The target is a PDZ domain-containing protein from Acidipila sp. EB88.

Target sequence: MAEFFGVHTRGGLLVTVVNAGSPAANAGLAAGDVIVRASNRPVNSRSALAHAIRIGKGDAIPLAVLRDHREFILTLLPEKRKKF

Starting nanobody, numbered sequentially rather than by an antibody scheme: QVQLQESGGGLVQAGDSLRLSCAASGRTSSIGEMGWFRQAPGKEREFVAASYVTENYADSVKGRFTISRNNAKNTVYLQMNSLKPEDTAVYYCVAADFLARVAVGDPRSYAYWGQGTQVTVSS

Structure prediction before any mutation:
């Protein structure tokens, strides 16, 4: 999971908290961002995002994000469960 | 490395249409956003359109230009309708690495630039 908190809105998934060191933080996601798409899929809930990540099978997930009325493209690299 | 090659530019009259194409070659699996900028003589580069997760357009071209993309061919297209003399410029194909953080429309976000194709619209 990307380890952030967000709430459903009509415009997308509003990010409220991003945990330090998380995949979301590493991608550059910030509180106040609205995620609108992941891998060309509309996203307005944490479950929709989790689904897009699961379908991606651990691959990089491009996100379209609205920040201050401007669109950014950020790349989410989901955690991979590797043991050393 | 990624190389971008534009084609389709030319001289047309106001009101005409043109379709630009841009084919990417090289390490194309690393390409994220692709798009177009333009530069008129004596002016700075101006964002035109981009396509990746969403399609985005500069206000000056909305409703007249349409960006489309064929990912299997690593090619992006710009359909330019209702051309005006103000659209005269060198049009550059651009691409960003898929891992890059992109502020859509900011030229600094795009690592790869083509050589440009001239579009001239006479009145």
């Amino acid at each position: 999971m990307a380890e952030f908190f967000g709430v459903h809105t009509r415009g997308g998934l509003l990010v409220t908290v991003v945990n330090a060191g998380s995949p979301a933080a590493n991608a550059g996601l910030a509180a106040g961002d609205v995620i609108v798409r992941a891998s060309n899929r509309p996203v307005n809930s944490r479950s929709a995002l989790a689904h897009a990540i699961r379908i991606g099978k651990g691959d990089a997930i491009p996100l379209a994000v609205l920040r201050d009325h401007r669109e950014f493209i950020l790349t989410l690299l989901p955690e991979k469960r590797k043991k050393f | 490395q990624v190389q971008l090659q534009e084609s389709g530019g030319g001289l047309v009259q106001a009101g005409d249409s043109l379709r630009l194409s841009c084919a990417a070659s090289g390490r194309t699996s690393s390409i994220g956003e692709m798009g177009w900028f333009r530069q008129a003589p004596g002016k700075e580069r101006e964002f035109v359109a981009a396509s990746y997760v969403t399609e985005n357009y500069a206000d000056s071209v909305k409703g007249r230009f349409t960006i489309s993309r064929n990912n299997a061919k690593n090619t992006v297209y710009l359909q330019m309708n209702s051309l005006k003399p103000e659209d005269t410029a060198v049009y550059y194909c651009v691409a960003a690495d898929f891992l890059a953080r992109v502020a859509v429309g900011d030229p600094r976000s795009y690592a790869y630039w083509g050589q440009g194709t001239q579009v001239t619209v006479s009145s």

All structures and binding outcomes here are computed predictions, and none comes from a laboratory measurement.

Problem: The starting nanobody is our template, the best design so far. In its CDR3 loop, Arg101 hydrogen-bonds to the backbone of target Asn26 and Ala27 and leans on target Leu74, while Asp106 grazes target Arg70. Do you think p.Arg101His with p.Asp106Gln pushes affinity up or down?

Solution: Down, and sharply, in the prediction. The variant finds no reliable binding position, so the template stays. Histidine may be too short to reach those backbone atoms, though losing the charge on binder Asp106 could also matter.

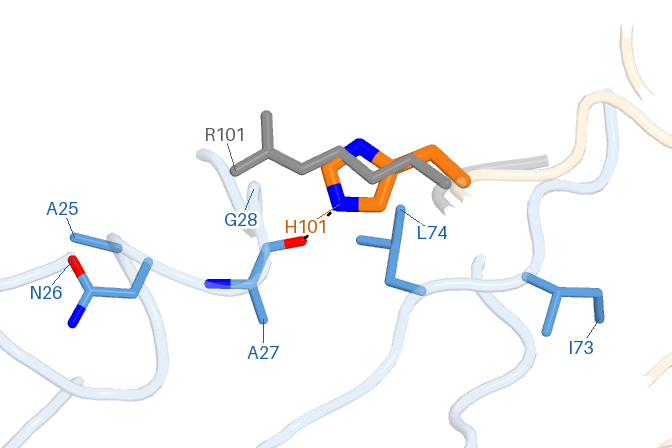
The p.Arg101His swap near target Asn26, Ala27 and Leu74, with the old side chain gray, the new one orange and target residues blue. Each close-up shows one of several predicted models, with close polar atoms joined by dashes; the discussion ignores those that don't recur across predictions.

Problem: In CDR3, Leu99 rests against target Thr75, and Ala100 brushes target Ile73 and Thr75. Would I regret ordering p.Leu99Phe with p.Ala100Tyr?

Solution: Probably; predicted binding gets much worse, and the fit becomes uncertain. Two neighboring aromatic rings may be more than this part of the loop can accommodate. Neither is kept.

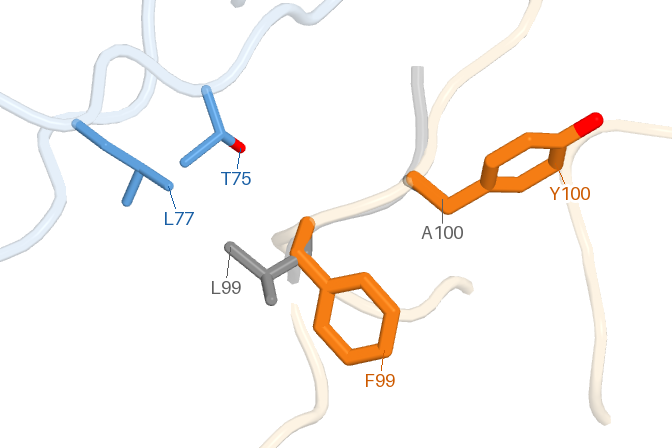
The p.Leu99Phe and p.Ala100Tyr swaps, overlaid on the template's pose near target Thr75 and Leu77.

Problem: CDR3's Asp97 has no consistent target contact, and Ala100 only skims target Ile73 and Thr75. Can you tell me whether p.Asp97Leu with p.Ala100Gly damages the interface?

Solution: Yes, predicted binding suffers badly, with no dependable complex, and the template stands. Lost contacts explain little here. Glycine may loosen the loop, or the aspartate may help hold its shape.

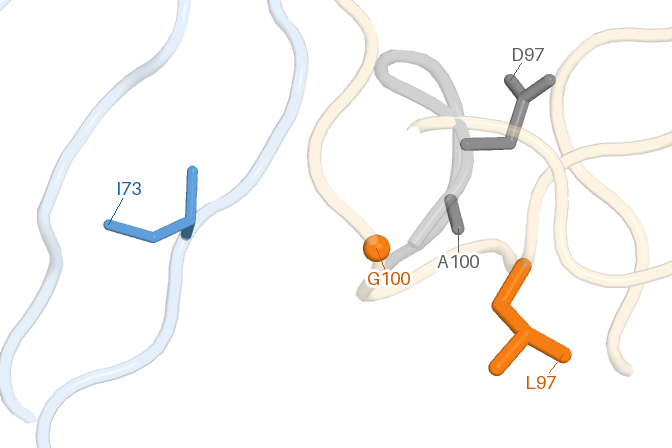
The p.Asp97Leu and p.Ala100Gly swaps, with target Ile73.

Problem: Thr54 in CDR2 touches target Arg37 and Glu71 and hydrogen-bonds to the latter. Phe98 in CDR3 meets target Ala60 and makes a backbone hydrogen bond with target Thr75. Which way does binding move with p.Thr54Ser and p.Phe98Pro?

Solution: Nowhere; the prediction stays about flat, so the template is unchanged. Serine retains a hydroxyl and the bond to target Glu71, while proline only grazes target Thr75. The threonine methyl and phenylalanine ring both appear dispensable, at least when removed together.

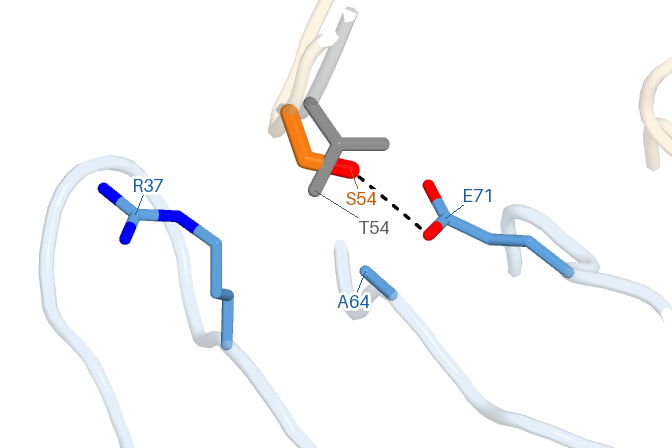
The p.Thr54Ser swap beside target Arg37, Ala64 and Glu71.

Problem: Binder Leu99 lies against target Thr75, and Gly105, further along CDR3, just reaches target Arg70. Would you expect p.Leu99Asn with p.Gly105Glu to raise or lower affinity?

Solution: Lower it, by a wide predicted margin. No convincing pose emerges, and both swaps are dropped. Asparagine gives up a greasy contact, and glutamate might be repelled by target Glu71, but their effects can't be separated.

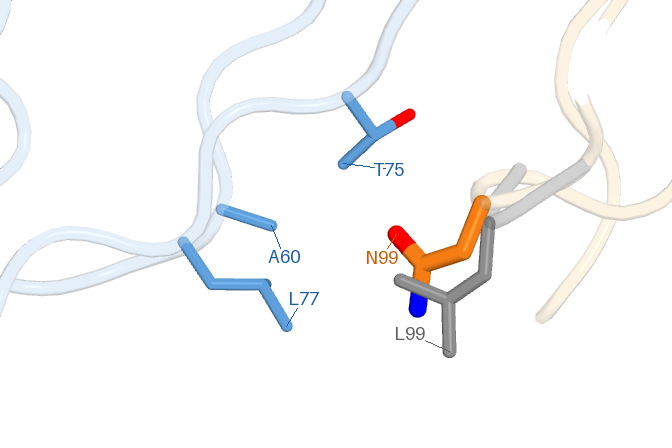
The p.Leu99Asn swap, overlaid on the template's pose near target Ala60, Thr75 and Leu77.

Problem: Gly105 and Asp106 in CDR3 both make glancing contact with target Arg70. Binding-wise, is p.Gly105Leu with p.Asp106Glu an order I'd regret?

Solution: Most likely; computed binding falls steeply, the placement turns unreliable, and we keep the template. Such light contacts don't explain the loss. Glutamate preserves the negative charge, so its extra length or the greasy leucine may disturb the loop.

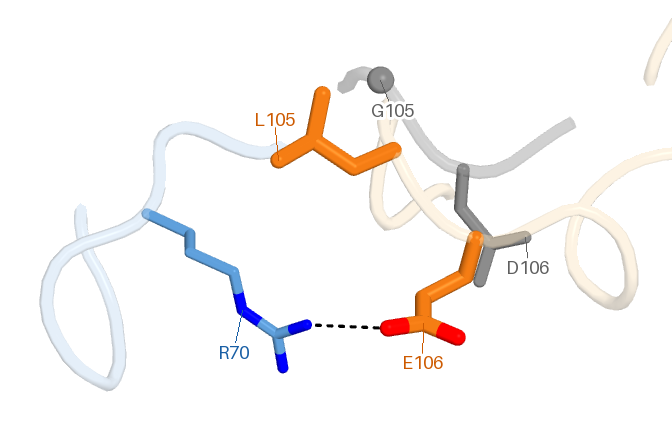
The p.Gly105Leu and p.Asp106Glu swaps next to target Arg70.

Problem: In CDR3, Ala103 sits against target Phe72, and Asp106 brushes target Arg70. Does p.Ala103Gly with p.Asp106Ala harm the interface?

Solution: Yes, heavily, according to the prediction, which offers no trustworthy pose. Glycine removes the methyl that meets the target's ring and adds flexibility. This is also another rejected variant lacking binder Asp106, so that residue may matter more than its contact suggests.

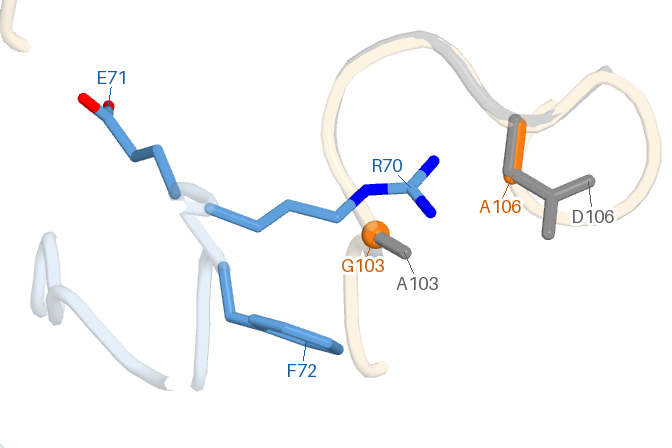
The p.Ala103Gly and p.Asp106Ala swaps, overlaid on the template's pose near target Arg70, Glu71 and Phe72.

Problem: In CDR2, Tyr52 lies across target Pro62 and Ile73, while Thr54 touches target Arg37 and hydrogen-bonds to target Glu71. Where does binding go with p.Tyr52Ser and p.Thr54Ser?

Solution: Far downward in the prediction, with no settled pose, so the template remains. Serine at binder position 54 is tolerated in an earlier variant, which points to the lost tyrosine. A small polar side chain probably can't cover that hydrophobic patch.

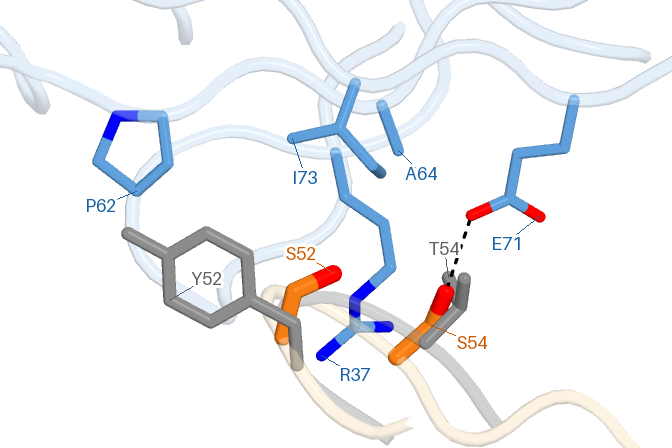
The p.Tyr52Ser and p.Thr54Ser swaps among target Arg37, Pro62, Glu71 and Ile73.

Problem: CDR3's Val104 uses its backbone to hydrogen-bond with target Arg70 and the backbone of target Glu71, and it nestles against target Glu71 and Ile73. What's your view: does p.Val104Tyr push affinity up or down?

Solution: Down. This swap alone causes a large predicted loss, leaves the pose in doubt and is discarded. Valine is compact and suits an extended backbone, whereas tyrosine's bulk may pry the loop away from the target strand.

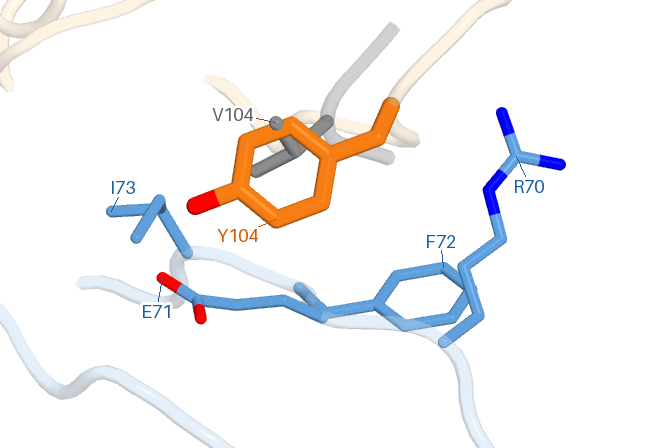
The p.Val104Tyr swap, overlaid on the template's pose near target Arg70, Glu71 and Ile73.

Problem: Binder Leu99 contacts target Thr75, and its neighbor Ala100 grazes target Ile73 and Thr75. Would I be sorry to order p.Leu99Gln with p.Ala100Gln?

Solution: Probably; predicted binding is far weaker, with no credible placement, and the template holds. Two flexible polar side chains may be poor substitutes for nonpolar ones here, though neither swap is tested alone.

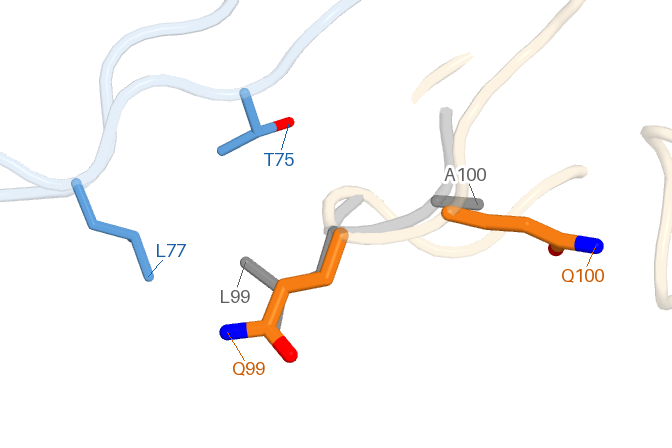
The p.Leu99Gln and p.Ala100Gln swaps, overlaid on the template's pose near target Thr75 and Leu77.

Problem: CDR2's Tyr52 covers target Pro62 and Ile73. CDR3's Val102 also touches target Ile73 and pairs with it backbone to backbone. Could you say whether p.Tyr52Phe with p.Val102Glu damages the interface?

Solution: Yes, binding is expected to suffer greatly, and no firm pose appears. Phenylalanine keeps the ring, so the likelier culprit is glutamate, which brings a charge against a greasy isoleucine. The missing hydroxyl can't be ruled out, and neither swap stays.

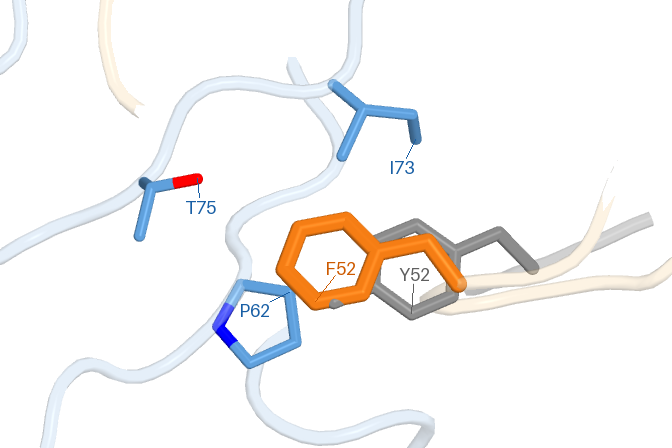
The p.Tyr52Phe swap beside target Pro62, Ile73 and Thr75.

Problem: Glu33 in CDR1 skims target Ile73. Val104 in CDR3 fits against target Glu71 and Ile73, with backbone hydrogen bonds to target Arg70 and Glu71. Which direction does binding take with p.Glu33Met and p.Val104Gln?

Solution: Steeply downward, as modelled, with the complex poorly defined. The template carries on. Like tyrosine, glutamine may be too long and polar for valine's niche, although the methionine could share the blame.

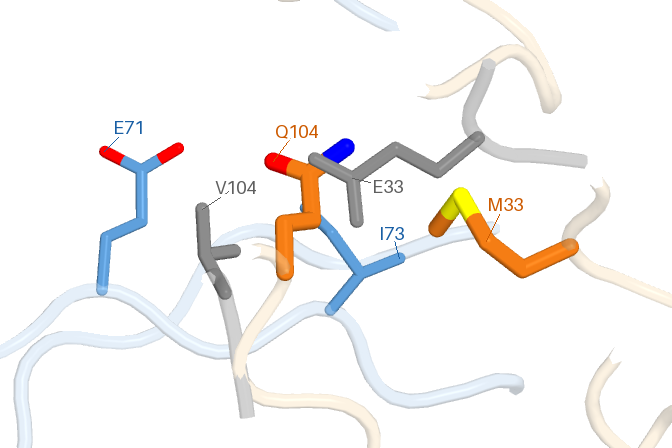
The p.Glu33Met and p.Val104Gln swaps near target Glu71 and Ile73.

Problem: Binder Arg101 reaches from CDR3 to the backbone of target Asn26 and Ala27 and lies along target Leu74. Would you bet on p.Arg101Glu moving affinity up or down?

Solution: Down, with a large predicted loss and no reliable pose, so arginine stays. These target residues end a helix, where exposed carbonyl oxygens typically welcome a positive hydrogen-bond donor. Glutamate is shorter, negative and unable to donate, which probably costs the binder an anchor.

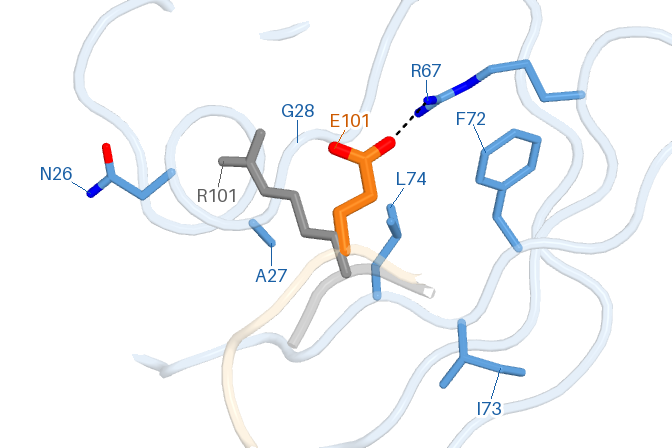
The p.Arg101Glu swap near target Asn26, Ala27, Phe72 and Leu74.

Problem: Val53 in CDR2 sits among target Arg37, Pro62, Ala64 and Ile73. Is p.Val53Ile something I'd regret ordering?

Solution: No, it improves predicted binding, and this variant becomes the template. Isoleucine keeps the contacts with target Pro62, Ala64 and Ile73, adds target Ser39 and Leu63, and makes a backbone hydrogen bond to target Arg37. One extra carbon seems to fill the hollow better while preserving valine's branched shape.

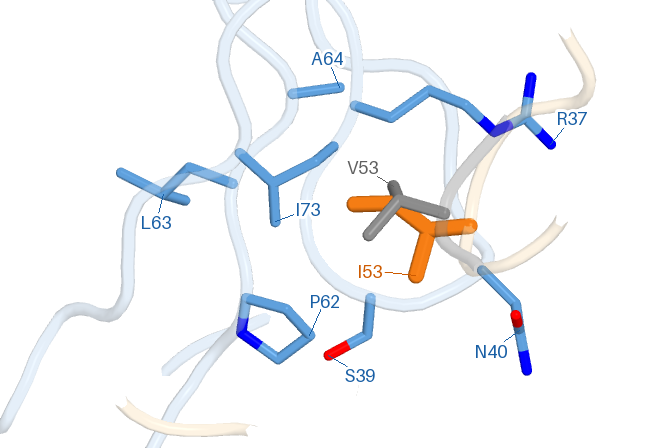
The p.Val53Ile swap among target Arg37, Ser39, Pro62, Leu63, Ala64 and Ile73.

Problem: In this template's CDR3, Ala103 touches target Phe72, and Gly105 has no consistent target contact. Does p.Ala103Trp with p.Gly105Arg hurt the interface?

Solution: No, it is predicted to benefit binding, and both swaps join the template. Tryptophan spreads across target Arg67, Arg70 and Phe72, while the new arginine makes no stable contact. Binder Arg101 trades target Leu74 for Phe72, and binder Phe98 leaves target Ala60. A broad aromatic ring suits both phenylalanine and the flat, charged ends of arginines, so tryptophan plausibly helps, though no variant isolates it.

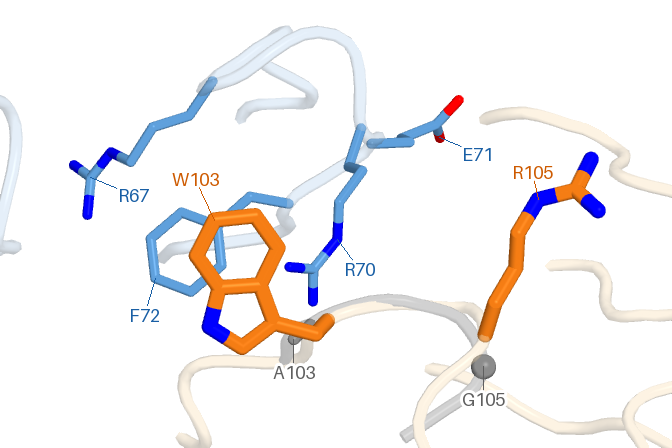
The p.Ala103Trp and p.Gly105Arg swaps near target Arg67, Arg70, Glu71 and Phe72.

Problem: CDR1's Glu33 grazes target Ile73, and CDR2's Asn56 hydrogen-bonds to target Glu71. Which way does binding shift with p.Glu33Ile and p.Asn56Phe?

Solution: Upward in the prediction, and the template takes both. The isoleucine still only brushes target Ile73, while phenylalanine settles against target Glu71 and Ile73. Binder Thr54 loses its hydrogen bond and contact with target Glu71, but binder Arg105 now lies against that glutamate and forms a salt bridge. Added nonpolar cover and the charge pair may outweigh the lost hydrogen bonds, though neither swap can claim the credit alone.

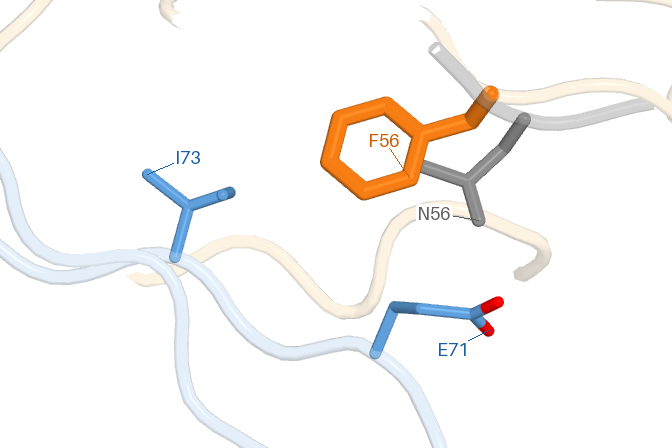
The p.Asn56Phe swap beside target Glu71 and Ile73.

Problem: Binder Arg101 bonds to the backbone of target Asn26 and Ala27 and touches target Phe72. Binder Trp103 spans target Arg67, Arg70 and Phe72. In your opinion, does p.Arg101Pro with p.Trp103Leu send affinity up or down?

Solution: A long way down, by prediction, with no dependable pose, so the template is retained. Proline can't donate arginine's hydrogen bonds and constrains the backbone, while leucine lacks tryptophan's flat face. Either could contribute.

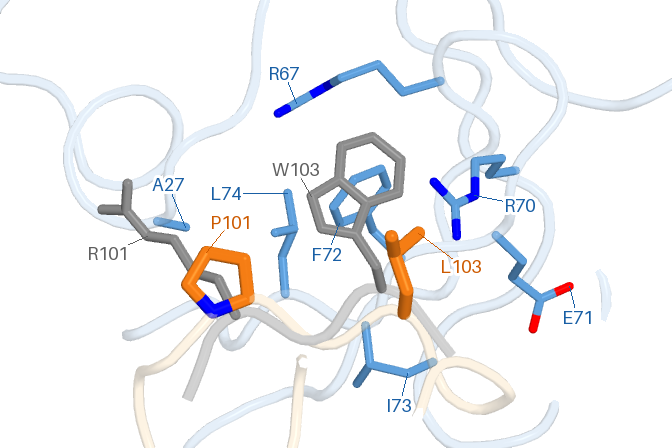
The p.Arg101Pro and p.Trp103Leu swaps near target Ala27, Arg67, Arg70 and Phe72.

Problem: CDR2's Ile53 now nestles among target Ser39, Pro62, Leu63 and Ala64, and CDR3's Trp103 covers target Arg67, Arg70 and Phe72. Would I regret ordering p.Ile53His with p.Trp103Tyr?

Solution: Probably; modelled binding is much worse, the pose is unresolved, and both swaps are rejected. A polar ring may fit badly in a hollow that accepts valine and isoleucine. Tyrosine stays aromatic, but its own effect is unknown.

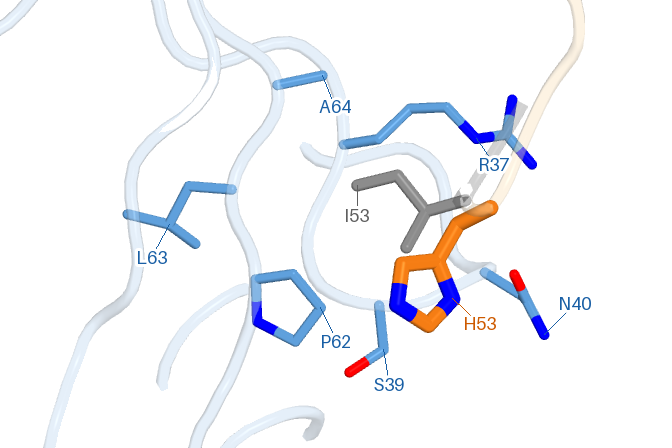
The p.Ile53His and p.Trp103Tyr swaps, overlaid on the template's pose, with target Ser39, Pro62, Leu63 and Ala64.

The best design overall carries p.Glu33Ile, p.Val53Ile, p.Asn56Phe, p.Ala103Trp and p.Gly105Arg. It is predicted to bind far better than the starting nanobody, with a confidently modelled interface.

Final sequence: QVQLQESGGGLVQAGDSLRLSCAASGRTSSIGIMGWFRQAPGKEREFVAASYITEFYADSVKGRFTISRNNAKNTVYLQMNSLKPEDTAVYYCVAADFLARVWVRDPRSYAYWGQGTQVTVSS

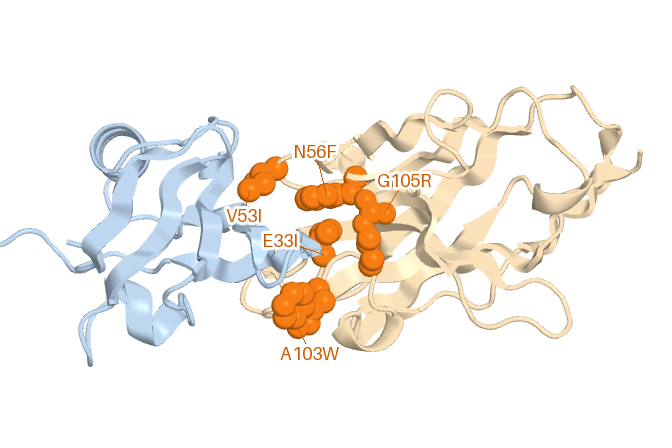
The final complex, with the target pale blue, the binder pale orange and side chains that differ from the start as orange spheres.

The predictions favor a binder whose CDR3 runs along the target strand from Arg70 to Thr75. Binder Val102 and Val104 pair with its backbone, and compact, branched, nonpolar side chains seem to suit both positions. Binder Arg101 supplies a long, positive donor for the helix end at target Asn26 and Ala27. The best design also lays a broad aromatic, binder Trp103, over target Arg67, Arg70 and Phe72, and pairs binder Arg105 with target Glu71.

In CDR2, the predictions favor nonpolar cover around target Pro62 and Ile73: tyrosine at binder position 52, isoleucine at 53 and, together with isoleucine at 33 in CDR1, phenylalanine at 56. Binder positions 54 and 98 look more forgiving.

The clearest swaps to avoid are glutamate at binder position 101 and tyrosine at 104, each predicted to be very costly alone. Paired swaps also argue, less directly, against serine at 52, histidine at 53 and a charge at 102. Binder Asp97, Leu99, Ala100 and Asp106 are safest left alone, since every variant that alters them fares far worse in the predictions, however little they touch the target.